Fitting a nanobody to an archaeal N-acetyltransferase

A phenylalanine in a loop of this N-acetyltransferase, from a Hadesarchaea archaeon, offers a binder an aromatic ring to lean on. The rest of the site lies mostly along strands, mixing hydrophobic side chains with charged and polar ones.

Target sequence: MRVEKSREGNLQRYECWDTFTVAGFAVVRIDECVQILDINVRREWRGRGVGSGLLAAILDDFGDRRITAEVFEERLPWYERSGFRRVGEKGPLVVVEFSPSLTRKGASGNP

Starting nanobody (VHH): DVQLVESGGGLVQPGGSLRLSCAASESLFGYFMFAWYRQGPGEQRELVAVITYFGDAGYADSVKGRFTISRDNAKNMVYLLMSNLRPEDTAVYYCNRLSDPPWGQGTQVTVSS

Here is the predicted structure of the unmutated complex.
């Protein structure tokens, strides 16, 4: 399976392909900070690392930026393992944030 | 930009049901989580239901078990089936993409005997 990227304006889409089918996708909006609008995996592909692969691709592209998302509470531990922290709530969703100053080693001076 | 048109509101007795519809005019419908919000008189707008592209849904505690959000990606439609309606459900209901609101005019739901 491979991840393909495409950009339209300030939106960037990631698609994880099986053969003929998108197994999962992610969409981010790029403004002053980066906002994950959705990471979604087909039911039959869940638990196989598709979502983690999509999040890793986002962090590879934007891990030097502040990233936010509004996510189901059940997904909070999954986001926390990738360096996000809970910063708020919005109805049935929790708000999470990735802050690059907290996730970089002090020895790293490269982008 | 996405244009969103809400419909299906009306006057209904307590215990009744309504189905709200939201038509999205833009091809970006399939990229986004969608949500239903409501705003009662003098109240702040609150998120009541959310749905992902592949159909996972979440609900505010105040509507859990009574409201059902669904979507038809082929028709660019999002729906809210409201059952066992109560007077406190009286509000203007709005649909929107999660995270970036242009707000439509909404659809009024009034629950009164």
């Amino acid at each position: 399976m491979r991840v393909e990227k495409s950009r339209e304006g300030n939106l960037q889409r990631y698609e994880c392909w099986d053969t003929f089918t998108v197994a999962g996708f992610a969409v981010v909006r790029i403004d002053e900070c980066v906002q994950i609008l959705d990471i979604n995996v087909r039911r039959e592909w869940r638990g196989r690392g598709v979502g983690s692969g999509l999040l890793a691709a986002i962090l590879d592209d934007f891990g030097d930026r502040r990233i936010t998302a509004e996510v189901f509470e059940e997904r909070l531990p999954w986001y926390e393992r990738s360096g996000f922290r809970r910063v708020g709530e919005k109805g049935p969703l929790v708000v999470v944030e990735f802050s690059p100053s907290l996730t970089r080693k002090g020895a790293s001076g490269n982008p | 930009d996405v244009q969103l048109v809400e419909s299906g509101g009306g006057l209904v007795q307590p215990g009744g049901s309504l189905r709200l519809s939201c038509a999205a005019s833009e091809s970006l419908f399939g990229y986004f989580m969608f949500a239903w919000y409501r705003q009662g008189p003098g109240e702040q707008r609150e998120l009541v239901a959310v749905i992902t592209y592949f159909g996972d849904a979440g609900y505010a505690d105040s509507v859990k078990g009574r409201f059902t959000i669904s979507r038809d990606n082929a028709k660019n439609m999002v729906y809210l089936l409201m059952s066992n309606l109560r007077p406190e459900d009286t509000a203007v209901y709005y649909c929107n993409r999660l995270s970036d609101p242009p707000w439509g005019q909404g659809t009024q739901v009034t629950v009164s005997s």

Every structure here is a model, and every verdict on binding comes from a prediction, not a measurement. Numbering is sequential along each chain and follows no antibody scheme. Each mutant is built on, and compared with, the best design so far, called the incumbent. All changes are to the binder.

1. Problem: What does T52K do in CDR2? Solution: It ties with the starting design in silico and is set aside. Threonine hydrogen-bonds to the target's N40 and rests against its F72. Lysine touches both, adding a salt bridge to target D38 and a hydrogen bond to the I39 backbone. However, binder F54 loses its backbone hydrogen bond to N40, which may cancel the gain.

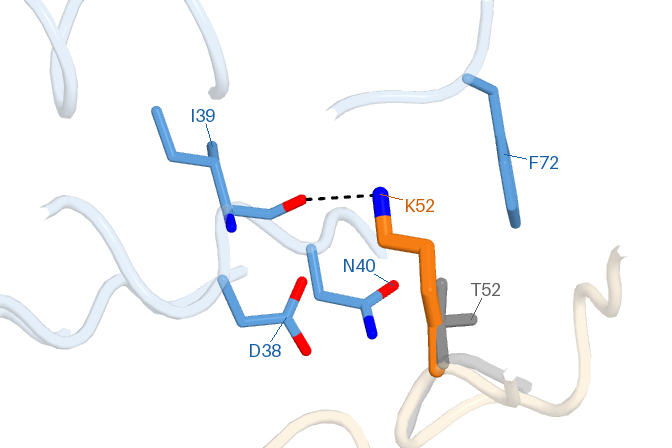
T52K beside target D38, I39, N40 and F72, with the old side chain gray, the new one orange and target residues blue. Only one of the repeated predictions is pictured each time, with dashes for its possible hydrogen bonds; a bond that most other predictions lack is treated as absent in the text.

2. Problem: How does F32L+T52K, spanning CDR1 and CDR2, fare? Solution: The pair outperforms the start in silico and becomes the incumbent. Lysine again reaches target D38 and I39. Leucine keeps the phenylalanine's contact with target L37 but trades L11 for V27, while binder F29 settles against target E8, L11 and R13. Since T52K alone ties, F32L appears to tip the balance, though it is never tried without the lysine.

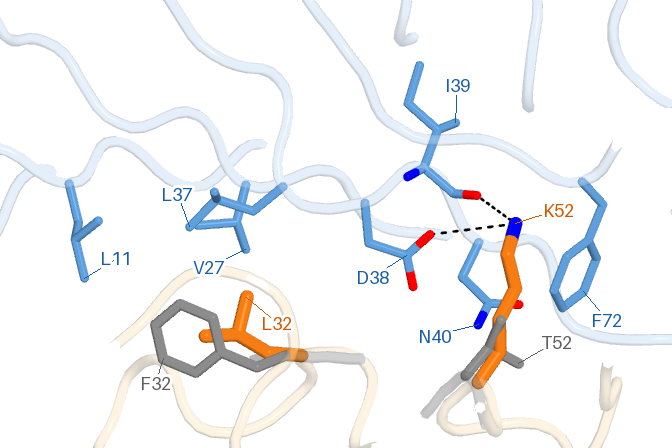
F32L+T52K with target L11, V27, L37, D38, I39, N40 and F72.

3. Problem: What comes of G58M in CDR2? Solution: The mutant draws level in silico, so the incumbent stays. Glycine only grazes target F72 and P92, whereas methionine covers both and reaches L93. Binder S99 gains a hydrogen bond to target E70, but binder L47 and V50 lose target K90 and L93, respectively. The long side chain seems to displace packing as well as add it.

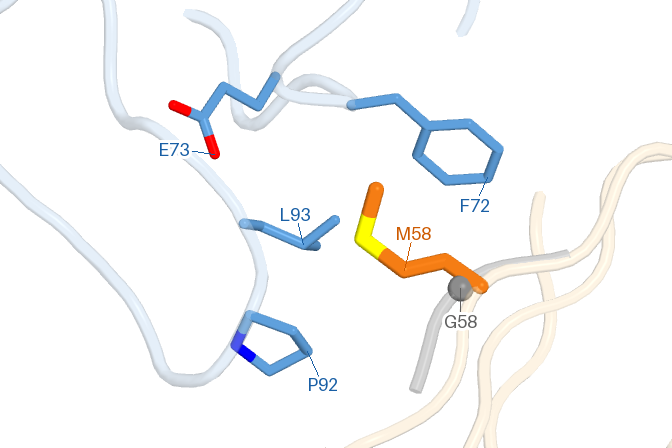
G58M with target F72, E73, P92 and L93.

4. Problem: How does CDR2 respond to K52W? Solution: This mutant underperforms badly in silico. No reliable complex emerges, so tryptophan's contacts are unknown. A bulky, neutral ring cannot reproduce lysine's salt bridge to target D38, and it may crowd N40 and F72.

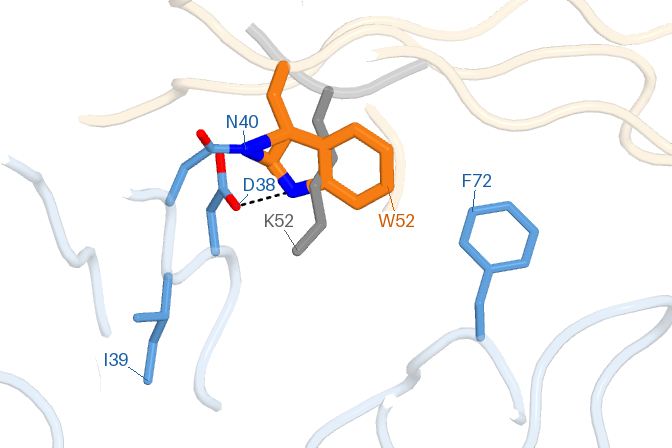
K52W with target D38, I39, N40 and F72.

5. Problem: What happens with D100G in CDR3? Solution: It underperforms the incumbent in silico. Aspartate only brushes target R29, and glycine makes no lasting contact. Binder F29 also lets go of target E8, L11 and R13. Losing an acid near an arginine, or loosening the loop, could contribute, but the local contacts do not explain the shift in CDR1.

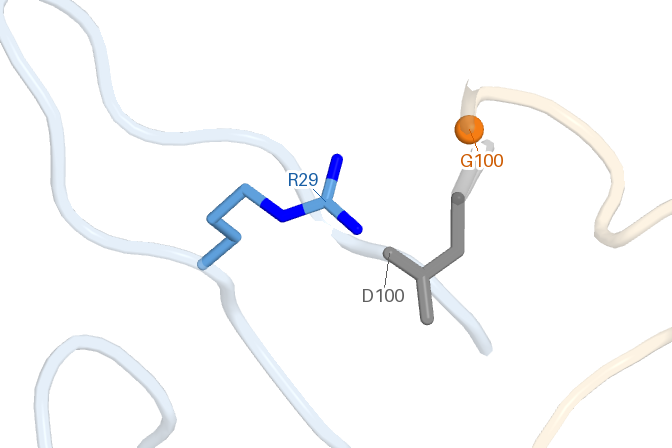
D100G near target R29.

6. Problem: Where does F29N, in CDR1, leave the design? Solution: In silico, it underperforms by a wide margin. Phenylalanine lies across target R7, E8, L11, Q12 and R13, while the smaller, polar asparagine just skims R13. Binder L32 also loses its packing with target L37, and binder K52 with D38. The ring probably helps seat this version of the binder.

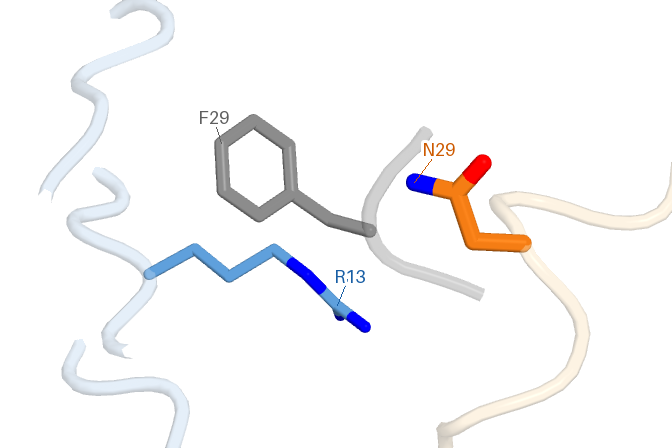
F29N near target R13, with the old binder laid onto the new pose.

7. Problem: What is the effect of S99D in CDR3? Solution: The incumbent outperforms this mutant in silico. Serine's backbone hydrogen-bonds to target R29, but aspartate finds no steady partner, and binder K52 packs less against target D38. Because the lost bond belongs to the backbone, the loop may have moved, perhaps repelled by the target's nearby E70.

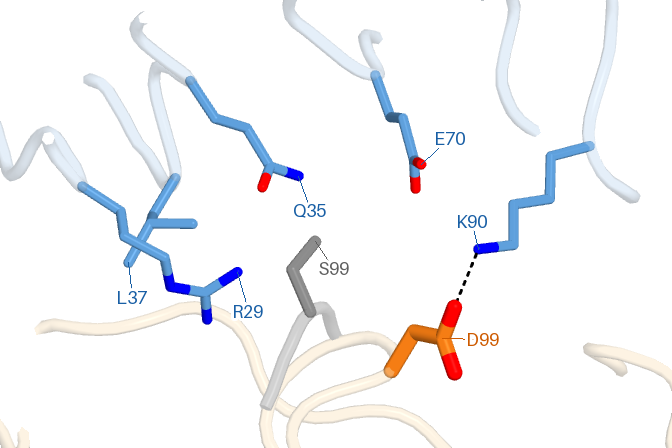
S99D with target R29, Q35, L37, E70 and K90.

8. Problem: How does K52G play out in CDR2? Solution: It underperforms heavily in silico, and the binder cannot be placed with confidence. Glycine has nothing to offer target D38, I39, N40 or F72. Taken with threonine and tryptophan, this suggests the position needs a side chain that is polar and not too bulky.

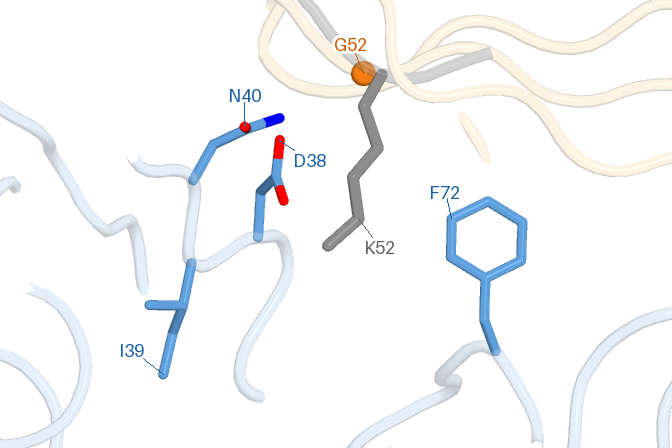
K52G with target D38, I39, N40 and F72.

9. Problem: What follows from D56F in CDR2? Solution: The mutant severely underperforms in silico. Aspartate forms a salt bridge with target R46 and touches F72, whereas the phenylalanine version yields no trustworthy binding mode. An extra ring near F72 apparently cannot make up for the lost charge pair.

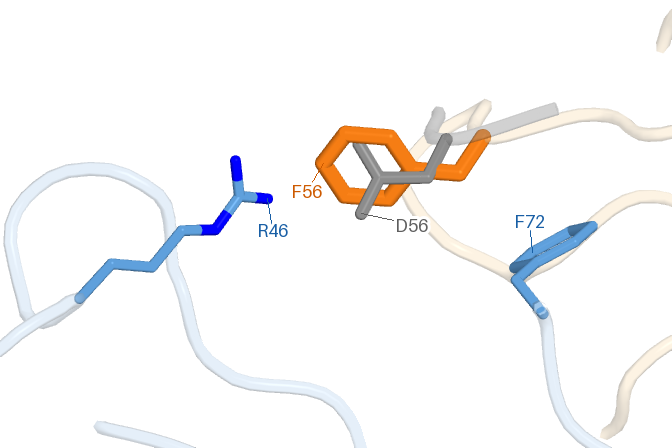
D56F with target R46 and F72.

10. Problem: What does F29Y bring to CDR1? Solution: It underperforms in silico. Tyrosine holds none of phenylalanine's contacts with target R7, E8, L11, Q12 and R13, and binder K52 loses packing against target D38. Both replacements tried here add polarity, so this patch may prefer a purely hydrophobic ring.

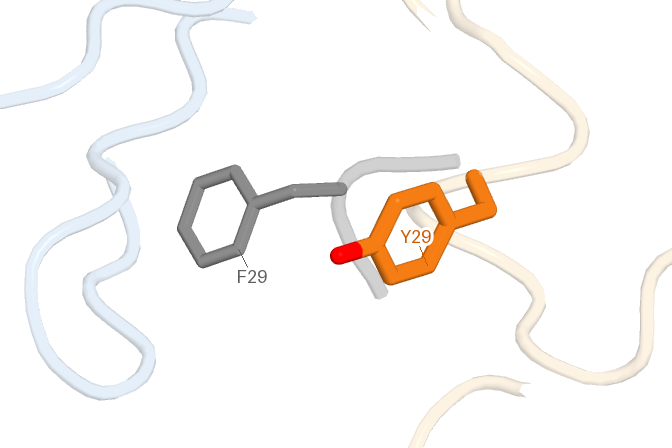
F29Y with the old binder laid onto the new pose, and no target residue close enough to draw.

11. Problem: How does V50I fare in CDR2? Solution: The result is a mutant that greatly underperforms in silico. Valine nestles against target F72 and L93, but with isoleucine the docking becomes uncertain. One extra carbon may be too much for a snug space, though there is no dependable structure to confirm a clash.

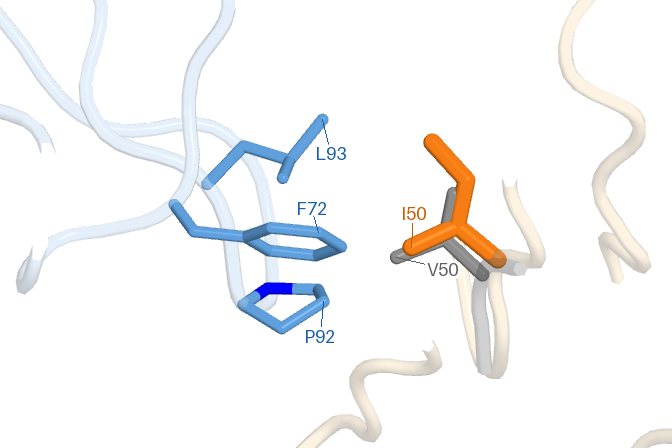
V50I with target F72, P92 and L93.

12. Problem: What does F54E do in CDR2? Solution: Against the incumbent, it underperforms in silico. Phenylalanine packs against target F25, N40, V41 and R42. Glutamate keeps none of this and makes only a backbone hydrogen bond to target R43, while binder K52 loses packing with target D38. Despite its arginines, this patch seems to favor a broad ring over an acid.

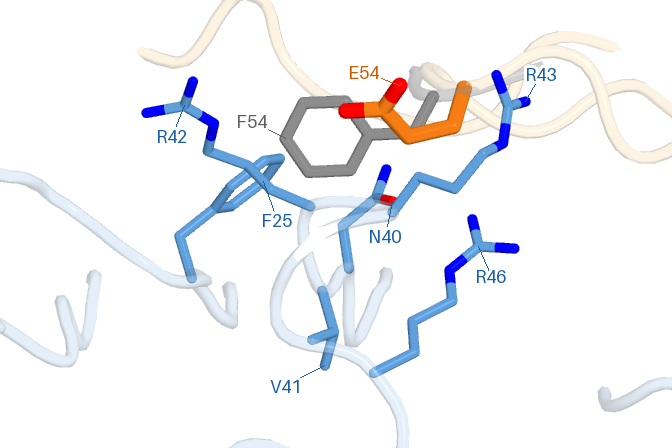
F54E with target F25, N40, V41, R42, R43 and R46.

13. Problem: What comes of G58A in CDR2? Solution: It outperforms the incumbent in silico and takes its place. A methyl group turns glycine's glancing contact with target F72 and P92 into real packing. Binder S99 gains a hydrogen bond to target E70, and binder L32 loses target L37. Methionine also brings that bond, so alanine's advantage may lie in filling the gap without displacing binder V50.

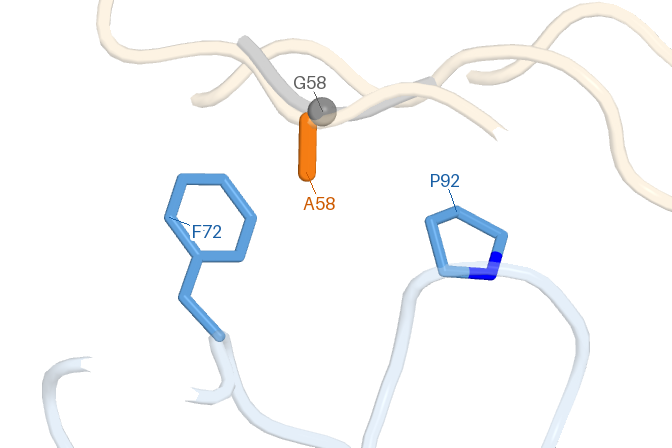
G58A with target F72 and P92.

14. Problem: How does CDR2 respond to F54Y? Solution: This mutant outperforms in silico and is carried forward. Tyrosine keeps phenylalanine's packing with target F25, N40, V41 and R42, along with the backbone hydrogen bond to N40. The hydroxyl may suit these partly polar surroundings, but no new contact accounts for the gain.

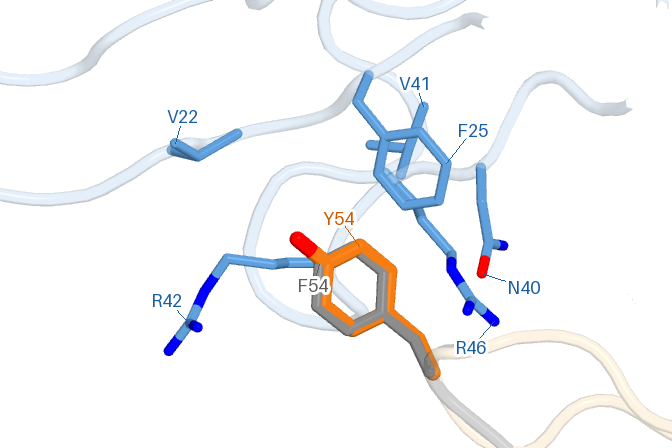
F54Y with target V22, F25, N40, V41, R42 and R46.

15. Problem: What is the effect of Y53T in CDR2? Solution: Outperforming in silico, it becomes the incumbent. Like tyrosine, threonine touches target F25 and hydrogen-bonds to N40 through its backbone, so a ring is unnecessary here. CDR1 rearranges: binder Y31 gains target V27, while binder L28, F29 and L32 lose target E8, L11 and V27, respectively. The smaller side chain may let the loops settle, but the contacts give no clear reason.

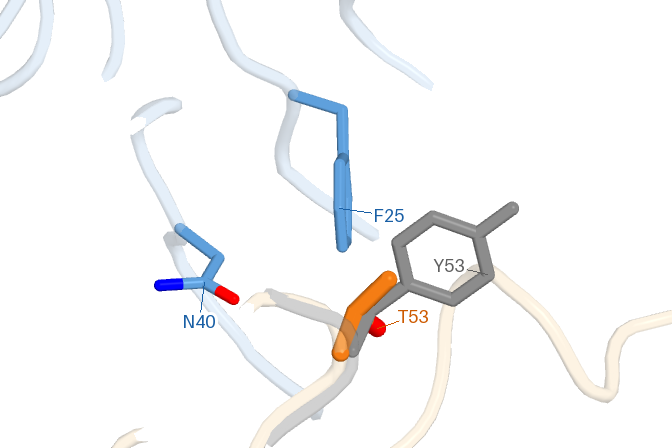
Y53T with target F25 and N40.

16. Problem: Where does Y54K, in CDR2, leave the design? Solution: It underperforms sharply in silico, with no credible docked structure. Tyrosine packs against target F25, N40, V41 and R42, and its backbone bonds to N40 and R43. Lysine removes the ring and brings positive charge toward target R42 and R46, which may explain why it costs more than glutamate does.

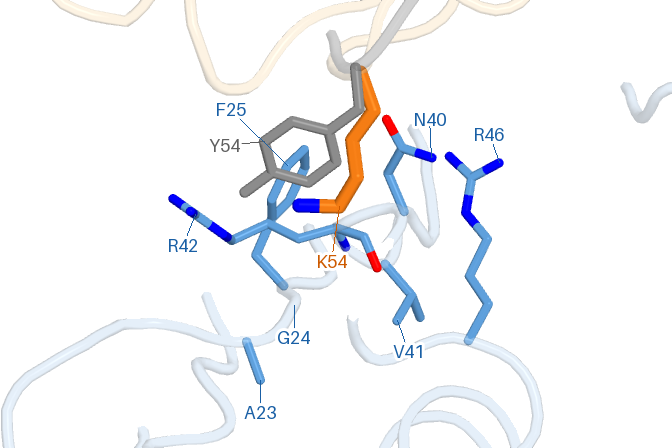
Y54K laid onto the earlier design's pose, with target A23, G24, F25, N40, V41, R42 and R46.

The best design carries F32L+T52K+Y53T+F54Y+G58A. It far outperforms the start in silico, and its interface is predicted with confidence.

Final sequence: DVQLVESGGGLVQPGGSLRLSCAASESLFGYLMFAWYRQGPGEQRELVAVIKTYGDAAYADSVKGRFTISRDNAKNMVYLLMSNLRPEDTAVYYCNRLSDPPWGQGTQVTVSS

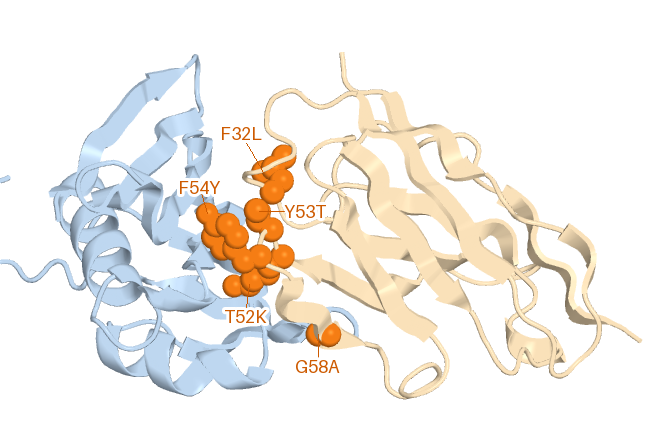
The final complex, with the target pale blue, the binder pale orange and side chains that differ from the start as orange spheres.

So what does this target want? The predictions favor an interface centered on the binder's CDR2. Around target F72, P92 and L93, they prefer small hydrophobic side chains, namely V50 and A58. Binder K52 and D56 supply opposite charges for target D38 and R46. Position 54 calls for a ring, preferably tyrosine, against target F25 and R42, with a compact threonine at 53 and both backbones bonding to target N40.

At the edges, the models favor binder L32 by target L37, along with S99 and D100 in CDR3, the latter ending up in a salt bridge with target R29. Binder F29 beats both replacements tried, although it makes no steady contact in the final model. The predictions argue against extra bulk at binder position 50, glycine or tryptophan at 52, either charge at 54, an acid at 99, and removing the acids at 56 and 100.